Target, a putative quinol monooxygenase from Vibrio: MYAVIVNFDIVPDEFDAFLPQMKANANASLQEPQCEQFDVCWNEGENTVFLYELYHSEEAFQFHLETAHFKHFNETTHHMISGKRITCFSQVHQNTRSDNS

Starting nanobody, numbered sequentially along its chain: QVQLQESGGGSVQAGGSLRLSCVASGSFTGPYLADWYRQAPGKQRELVAGITSGGSTYYGDFVKGRFTISRDNAKNTVYLQMDSLKPEDTAVYYCAALLRTLGGISDDYWGHGTQVTVSS

The two are predicted to dock like this:
Amino acid sequence: MYAVIVNFDIVPDEFDAFLPQMKANANASLQEPQCEQFDVCWNEGENTVFLYELYHSEEAFQFHLETAHFKHFNETTHHMISGKRITCFSQVHQNTRSDNS
Amino acid sequence: QVQLQESGGGSVQAGGSLRLSCVASGSFTGPYLADWYRQAPGKQRELVAGITSGGSTYYGDFVKGRFTISRDNAKNTVYLQMDSLKPEDTAVYYCAALLRTLGGISDDYWGHGTQVTVSS
């Protein structure tokens, strides 16, 4: 597993327009066969968005960067972003609550 | 130790051109993603251009085809070719790159910036 942490700082007047675009990118990213998780986190009244992304491998993350939905996200949101910080981890102890269904 | 160094800034007349370089040094893999940002005095920082490890590019709306991002992996360098420069392009330009260090950790690295000044 390969984890990617992203922190965005968003231009204040653009936050309401940014969030739907990020949610759409997250939903499309889960359709990638090698994307295991893509969470979008924020607090109301703040102009920041946190992502937790989990891929099967580093190569799966590289594939994500070439997808049409990632390119579309960048084309529609680049003017909304005032800062971006990315950290990646190659070792993940994945601990998910089991479904009892 | 990984470092990013911008160069190629300076002063030009409106309508002129500049080529910025961002050289990555040290032991690393990548960049997986490299971006140019700019910040003018009293304004928020904004994305100018980005390029992925696969060569896909994206640009800020204000660029309008005037700038071109590219990379030379043999030289560990990302370029920003800026043509048809306007006084509004005056800013400090920063490069940022997602790199994997020798320790196997990928992280964002930032340069110190290079000044671009466009006079009318």

All structures and changes in binding described here were computed predictions, not measurements.

## Variant 1

Leu33Asn altered a CDR1 residue that only grazed target Lys84 and Ile86. Benchmarked against the starting design, the variant ranked lower for predicted binding and was dropped. It gave no reliable pose, perhaps because a polar amide suited this partly hydrophobic area poorly.

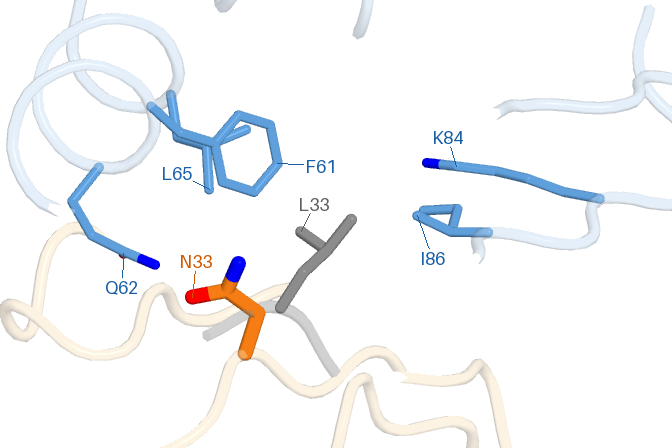
Leu33Asn near target Phe61, Leu65, Lys84 and Ile86, with the old side chain gray, the new one orange and target residues blue. Here and below, any dashes link polar atoms that lie close in one sampled model; a bond that most other predictions lack is treated as absent in the text.

## Variant 2

Gly54Ser/Tyr59Phe/Leu98Ile spanned CDR2 and CDR3. The backbones of Gly54 and Tyr59 had hydrogen-bonded to target Glu66 and His78, respectively, while Leu98 lay against target Phe61 and Ile86. This form was predicted to perform worse, and the starting design was retained. The complex could not be placed with confidence, and no single change could be blamed.

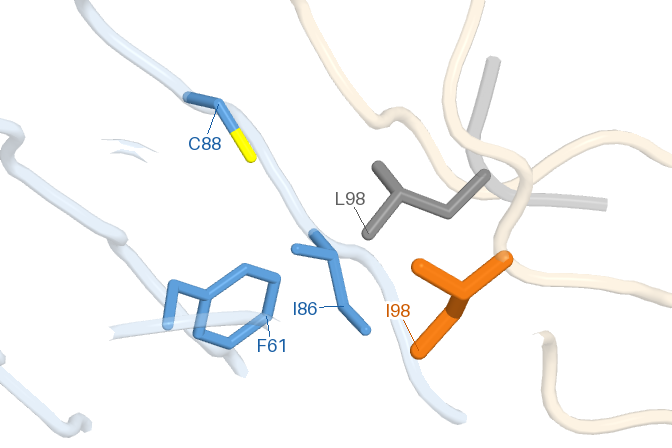
Leu98Ile beside target Phe61, Ile86 and Cys88.

## Variant 3

Ile105Gly removed a CDR3 side chain that brushed target Cys88. The change was predicted to help, and the variant became the working design. Gly105 lay loosely by target Tyr2, Cys88 and Ser90. Elsewhere, the Gly103 backbone gained a hydrogen bond to target Ser90, and Arg100 packed against target Glu58. Shedding a bulky, little-used side chain probably let the loop settle closer.

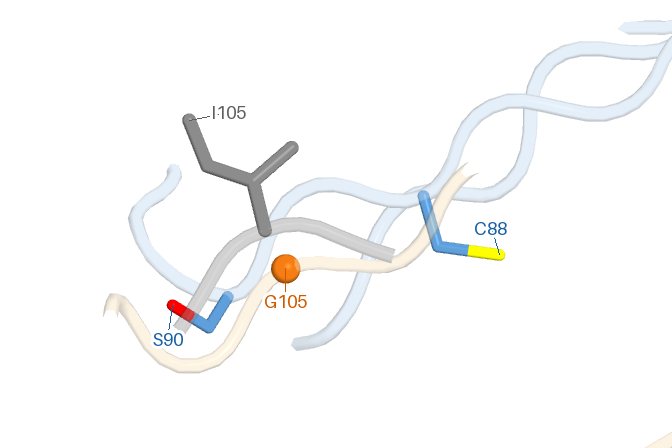
Ile105Gly beside target Cys88 and Ser90.

## Variant 4

Asp107Asn neutralized a CDR3 residue that hydrogen-bonded to target Thr87. The variant ranked about equally with the working design for predicted binding and was not adopted. Asn107 made only slight contact with target Ile86 and Thr87, suggesting that neither the charge nor the hydrogen bond contributed much.

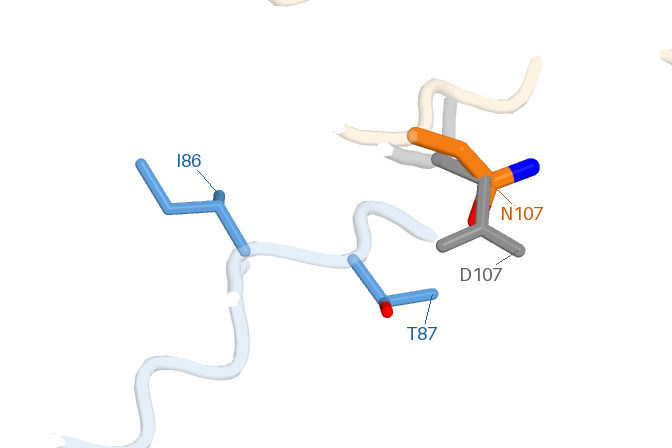
Asp107Asn beside target Ile86 and Thr87.

## Variant 5

Ser106Gly removed a CDR3 side chain from a residue that hydrogen-bonded to target Tyr2, packed against target Cys88 and paired with its backbone. In the model, this form performed far better and became the working design.

Gly106 kept the backbone pairing. Binder Tyr32 now hydrogen-bonded to target Tyr2 and rested against target Phe61, and framework Gln44 contacted target Val11. Binder Ser56 lost its hold on target Lys71, and Asp107 its bond to target Thr87. Vacating this space probably let Tyr32 seat among the target's aromatic rings, outweighing those losses.

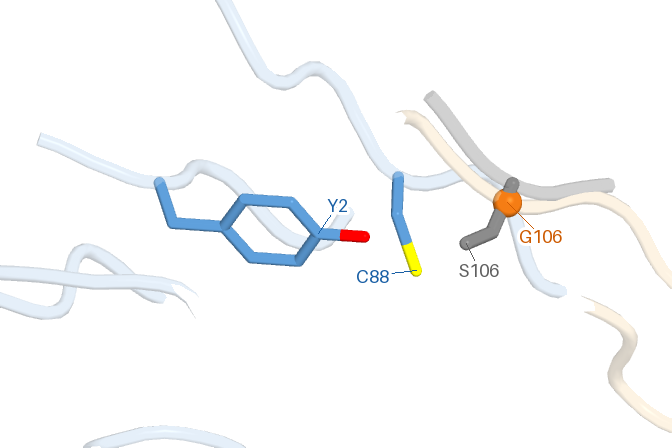
Ser106Gly beside target Tyr2 and Cys88.

## Variant 6

Gly103Ser added a side chain to a CDR3 residue whose backbone hydrogen-bonded to target Ser90. The change seemed to do little to predicted binding and was not kept. Ser103 made the same bond, consistent with a contact that relied on the main chain and left room for a small side chain.

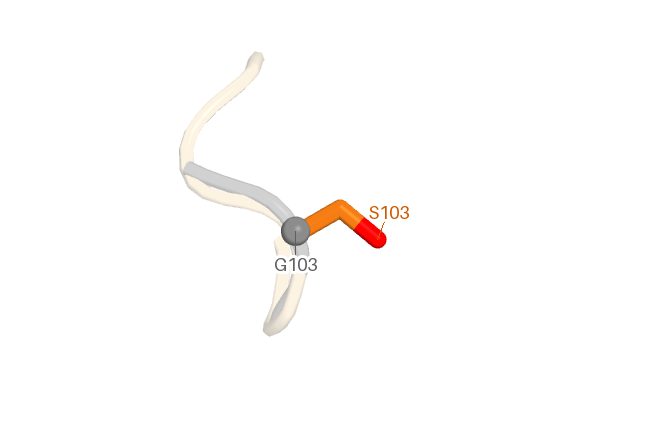
Gly103Ser, with no target residue close enough to be drawn.

## Variant 7

Ser53Gly trimmed a CDR2 residue in light contact with target Gln62 and Glu66. Benchmarked against the working design, the variant ranked far lower for predicted binding and was discarded. Gly53 had no persistent target contact. Binder Leu33 and Tyr58 also came away from target Leu65 and Phe70, respectively, and the Thr57 backbone lost its bond to target Lys71. A second glycine beside Gly54 may have loosened the loop along this helical surface.

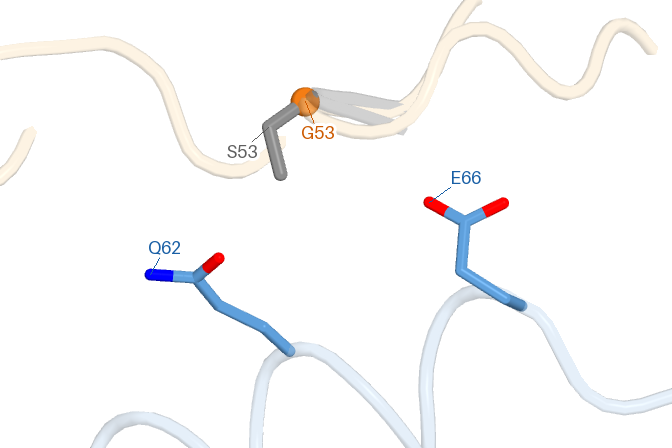
Ser53Gly beside target Gln62 and Glu66.

## Variant 8

Asp108Ala shortened a CDR3 residue that lay against target Arg85 and Ile86 and hydrogen-bonded to the Ile86 backbone through both its main chain and its side chain. This form was predicted to perform far worse and was set aside. No dependable pose emerged. Alanine could in principle have kept the backbone pairing, so a methyl group was probably too small to support the loop against the target strand.

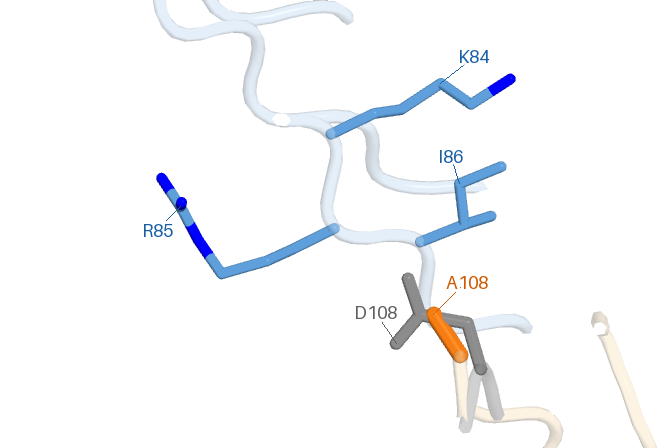
Asp108Ala, overlaid on the earlier design's pose, beside target Lys84, Arg85 and Ile86.

## Variant 9

Leu33Ile/Arg100Gly/Gly103Asn altered three contacting residues. Leu33 had packed against target Leu65, Arg100 had formed a salt bridge with target Glu58, and the Gly103 backbone had bonded to target Ser90. Together the changes were predicted to hurt greatly, and none was kept. The pose was too uncertain to read. Removal of the salt bridge was a plausible cause, but was not tested alone.

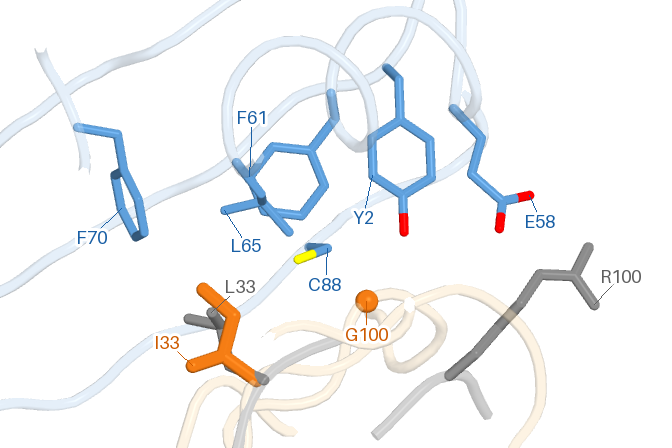
Arg100Gly and Leu33Ile, overlaid on the earlier design's pose, near target Glu58, Phe61, Leu65 and Phe70.

## Variant 10

Tyr59Leu replaced a CDR2 aromatic residue that, in the working design, only skimmed target Glu75. The variant ranked far lower for predicted binding and was not retained. Leu59 made a similarly faint contact, but the backbones of binder Gly54 and Thr57 lost their bonds to target Glu66 and Lys71, and Tyr58 left target Glu75. The effect thus appeared indirect, through the seating of CDR2.

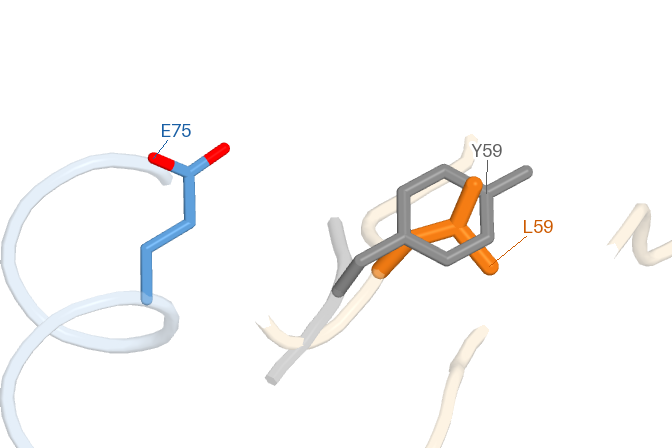
Tyr59Leu beside target Glu75.

## Variant 11

Tyr59Asn placed a small polar residue at the same position, near target Glu75. This form was predicted to perform on a par with the working design, which stayed in place.

Asn59 lightly touched target Glu75 and His78. Framework Arg45 gained a hydrogen bond to the target Ser82 backbone, and the Leu47 backbone bonded to target His78 and Ile81. Binder Thr57, Tyr58 and Asp61 lost contacts with target Lys71, Phe70 and His78, respectively. The gains may have offset the losses. The ring therefore seemed dispensable, although the contacts did not establish why asparagine was tolerated and leucine was not.

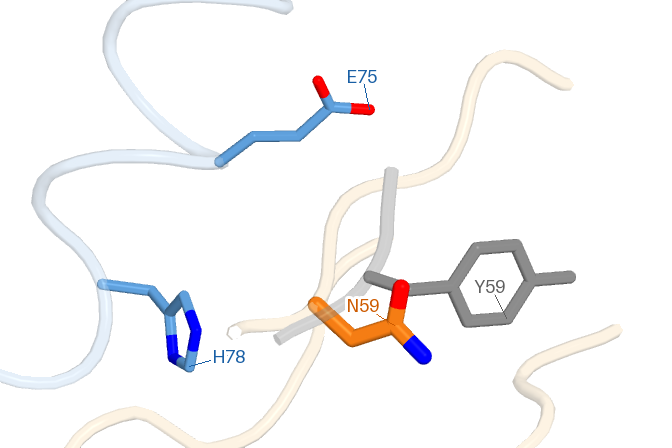
Tyr59Asn beside target Glu75 and His78.

## Variant 12

Gly106Met put a long side chain on the CDR3 residue that paired with the backbone of target Cys88. The change seemed to hurt predicted binding severely and was discarded. Met106 kept the pairing and packed against target Tyr2, Glu58 and Cys88, but binder Tyr32 lost its bond to Tyr2 and its packing with target Glu58 and Phe61. Methionine apparently competed for the space that Tyr32 needed, so its new contacts came at a net cost.

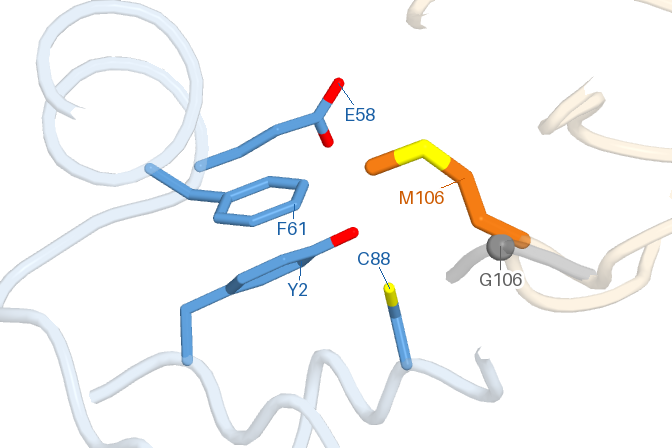
Gly106Met among target Tyr2, Glu58, Phe61 and Cys88.

## Variant 13

Asp35Ala removed the CDR1 carboxylate that formed a salt bridge with target Lys84. Benchmarked against the working design, the variant ranked far lower for predicted binding and was dropped. It had no well-defined pose, suggesting that this charge pair helped anchor the complex.

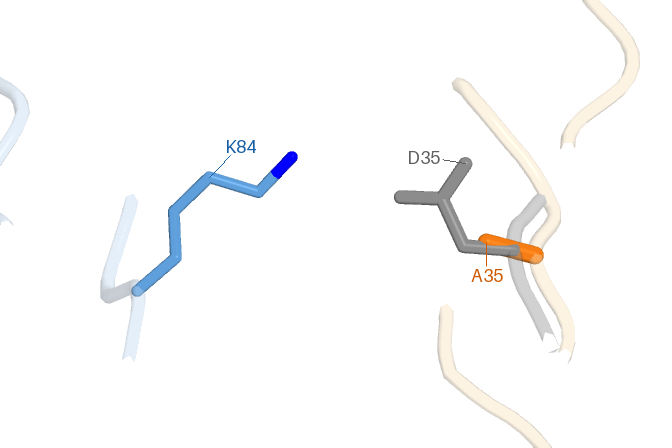
Asp35Ala, overlaid on the earlier design's pose, beside target Lys84.

## Variant 14

Gly106Glu introduced an acidic side chain at the residue paired with target Cys88. This form was predicted to perform far worse and was not kept. No reliable pose was obtained. Glutamate may have combined crowding with repulsion from nearby target Glu58. Glycine had outranked serine, methionine and glutamate here, consistent with a site that had little room to spare.

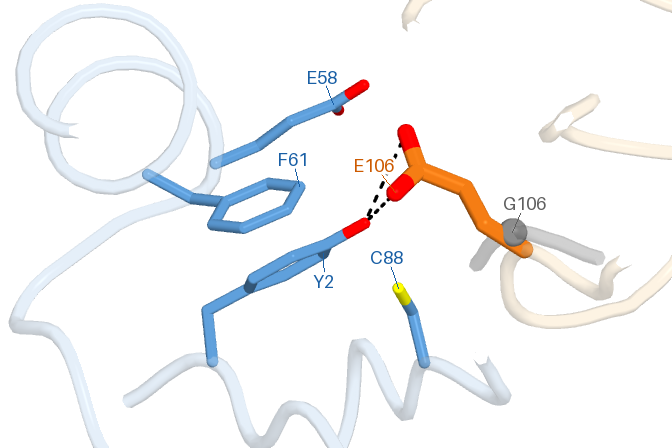
Gly106Glu among target Tyr2, Glu58, Phe61 and Cys88.

## Variant 15

Asp35Gln exchanged the salt-bridge partner of target Lys84 for a longer, neutral amide. The change was predicted to hurt greatly, and Asp35 was retained. Gln35 only grazed the lysine, and the binder Thr57 backbone lost its bond to target Lys71. Together with the alanine result, this suggested that polarity alone was insufficient and that the charge, perhaps with aspartate's short reach, mattered.

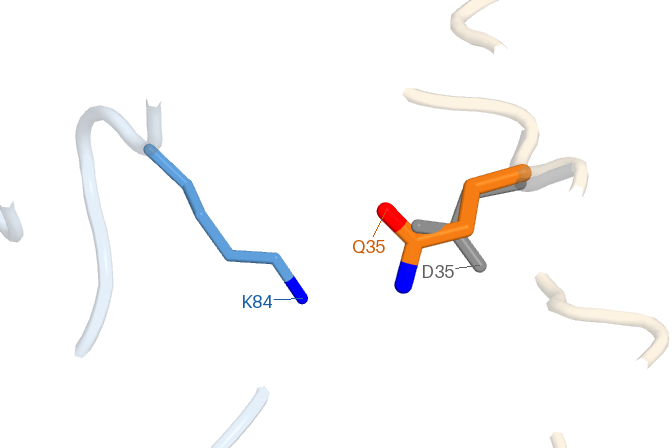
Asp35Gln beside target Lys84.

## Variant 16

Pro31Ile/Asp107Asn/Asp108Leu combined one CDR1 change with two in CDR3. Pro31 had no lasting target contact, Asp107 brushed target Ile86 and Thr87, and Asp108 lay against target Arg85 and Ile86, bonding to the Ile86 backbone. The variant ranked higher for predicted binding and became the working design.

Ile31 likewise made no steady contact, and Asn107 remained peripheral. Leu108 kept the backbone pairing and packed against target Lys84 and Ile86. Framework Arg45 gained contact with target Ser82, and Trp110 a hydrogen bond to the target Lys84 backbone. Leucine may have supplied the bulk that alanine lacked, covering the isoleucine and the lysine's aliphatic stem. Asp107Asn alone had been neutral in an earlier design, but the gain could not be assigned to any one change.

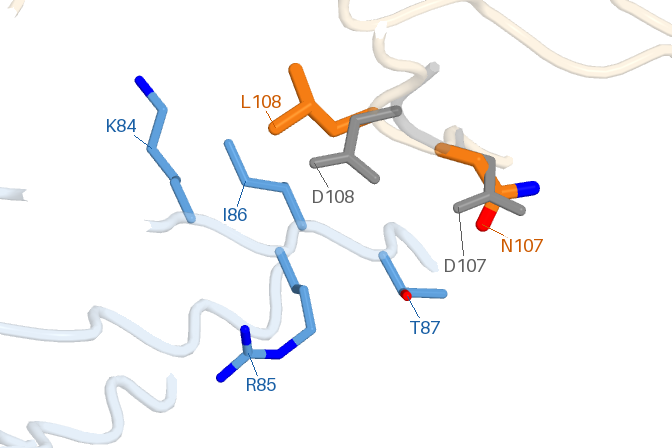
Asp108Leu and Asp107Asn along target Lys84, Arg85, Ile86 and Thr87.

## Variant 17

Leu98Ile moved the branch point of a CDR3 side chain nestled against target Phe61, Ile86 and Cys88. In the model, this form performed far worse and was discarded. Of those three, Ile98 reached only Ile86. Binder Leu33 and Thr52 gained packing with target Phe70 and Glu66, but Arg45 left target Ser82, Thr57 lost its bond to target Lys71, and Leu47 traded its backbone pairing with target His78 for a different hydrogen bond. Branching nearer the backbone probably fitted this hydrophobic patch poorly, which may also have contributed in variant 2.

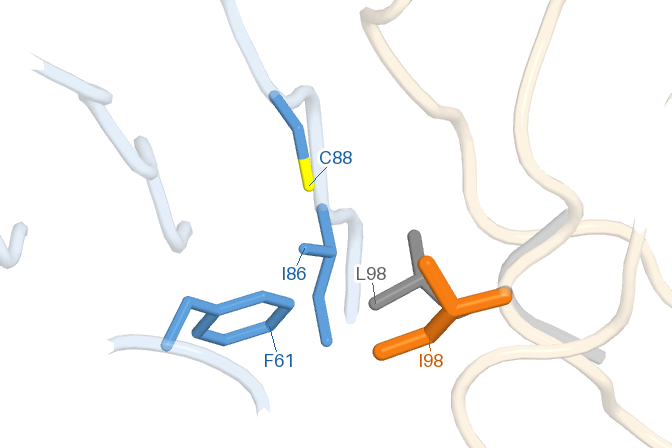
Leu98Ile beside target Phe61, Ile86 and Cys88.

## Final design and target preferences

The best design was variant 16, carrying Pro31Ile/Ile105Gly/Ser106Gly/Asp107Asn/Asp108Leu. It ranked far above the start for predicted binding and had a confidently modelled interface.

Final sequence: QVQLQESGGGSVQAGGSLRLSCVASGSFTGIYLADWYRQAPGKQRELVAGITSGGSTYYGDFVKGRFTISRDNAKNTVYLQMDSLKPEDTAVYYCAALLRTLGGGGNLYWGHGTQVTVSS

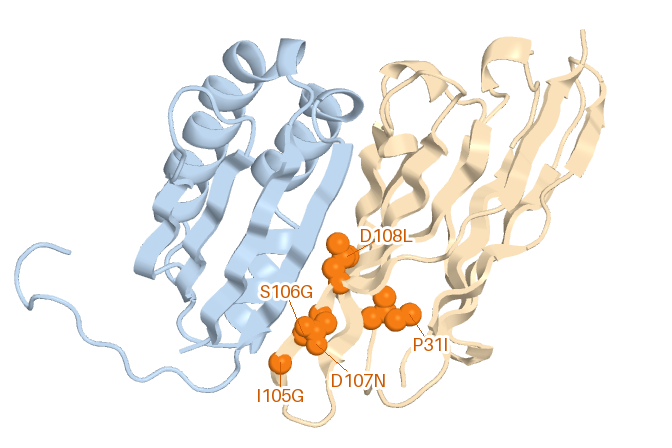
The whole final complex, with the target pale blue, the binder pale orange and side chains that differ from the start as orange spheres.

The predictions favored a CDR3 that met the target largely through its backbone, with binder positions 106 and 108 pairing with target Cys88 and Ile86. Glycine was preferred at 105 and 106, the latter apparently leaving room for binder Tyr32 against target Tyr2, Glu58 and Phe61. Binder position 98 favored leucine for the target's Phe61, Ile86 and Cys88 patch, and position 35 favored aspartate opposite target Lys84. Position 108 accommodated aspartate or, in the best combination, leucine.

On the target's helices, the best model retained binder Leu33 against target Leu65, Arg100 opposite target Glu58, the Thr52 and Ser56 hydroxyls at target Glu66, and Tyr58 against target Phe70, Asn74 and Glu75. Framework Leu47, Asp61 and Phe62 surrounded target His78. Most of these preferences were not tested individually.

Serine at binder position 103, asparagine at 107 and asparagine at 59 were tolerated. The predictions argued against a side chain at 106, a neutral residue at 35, isoleucine at 98, alanine at 108, asparagine at 33, glycine at 53 and leucine at 59, even though the last three replaced residues that had made little direct contact.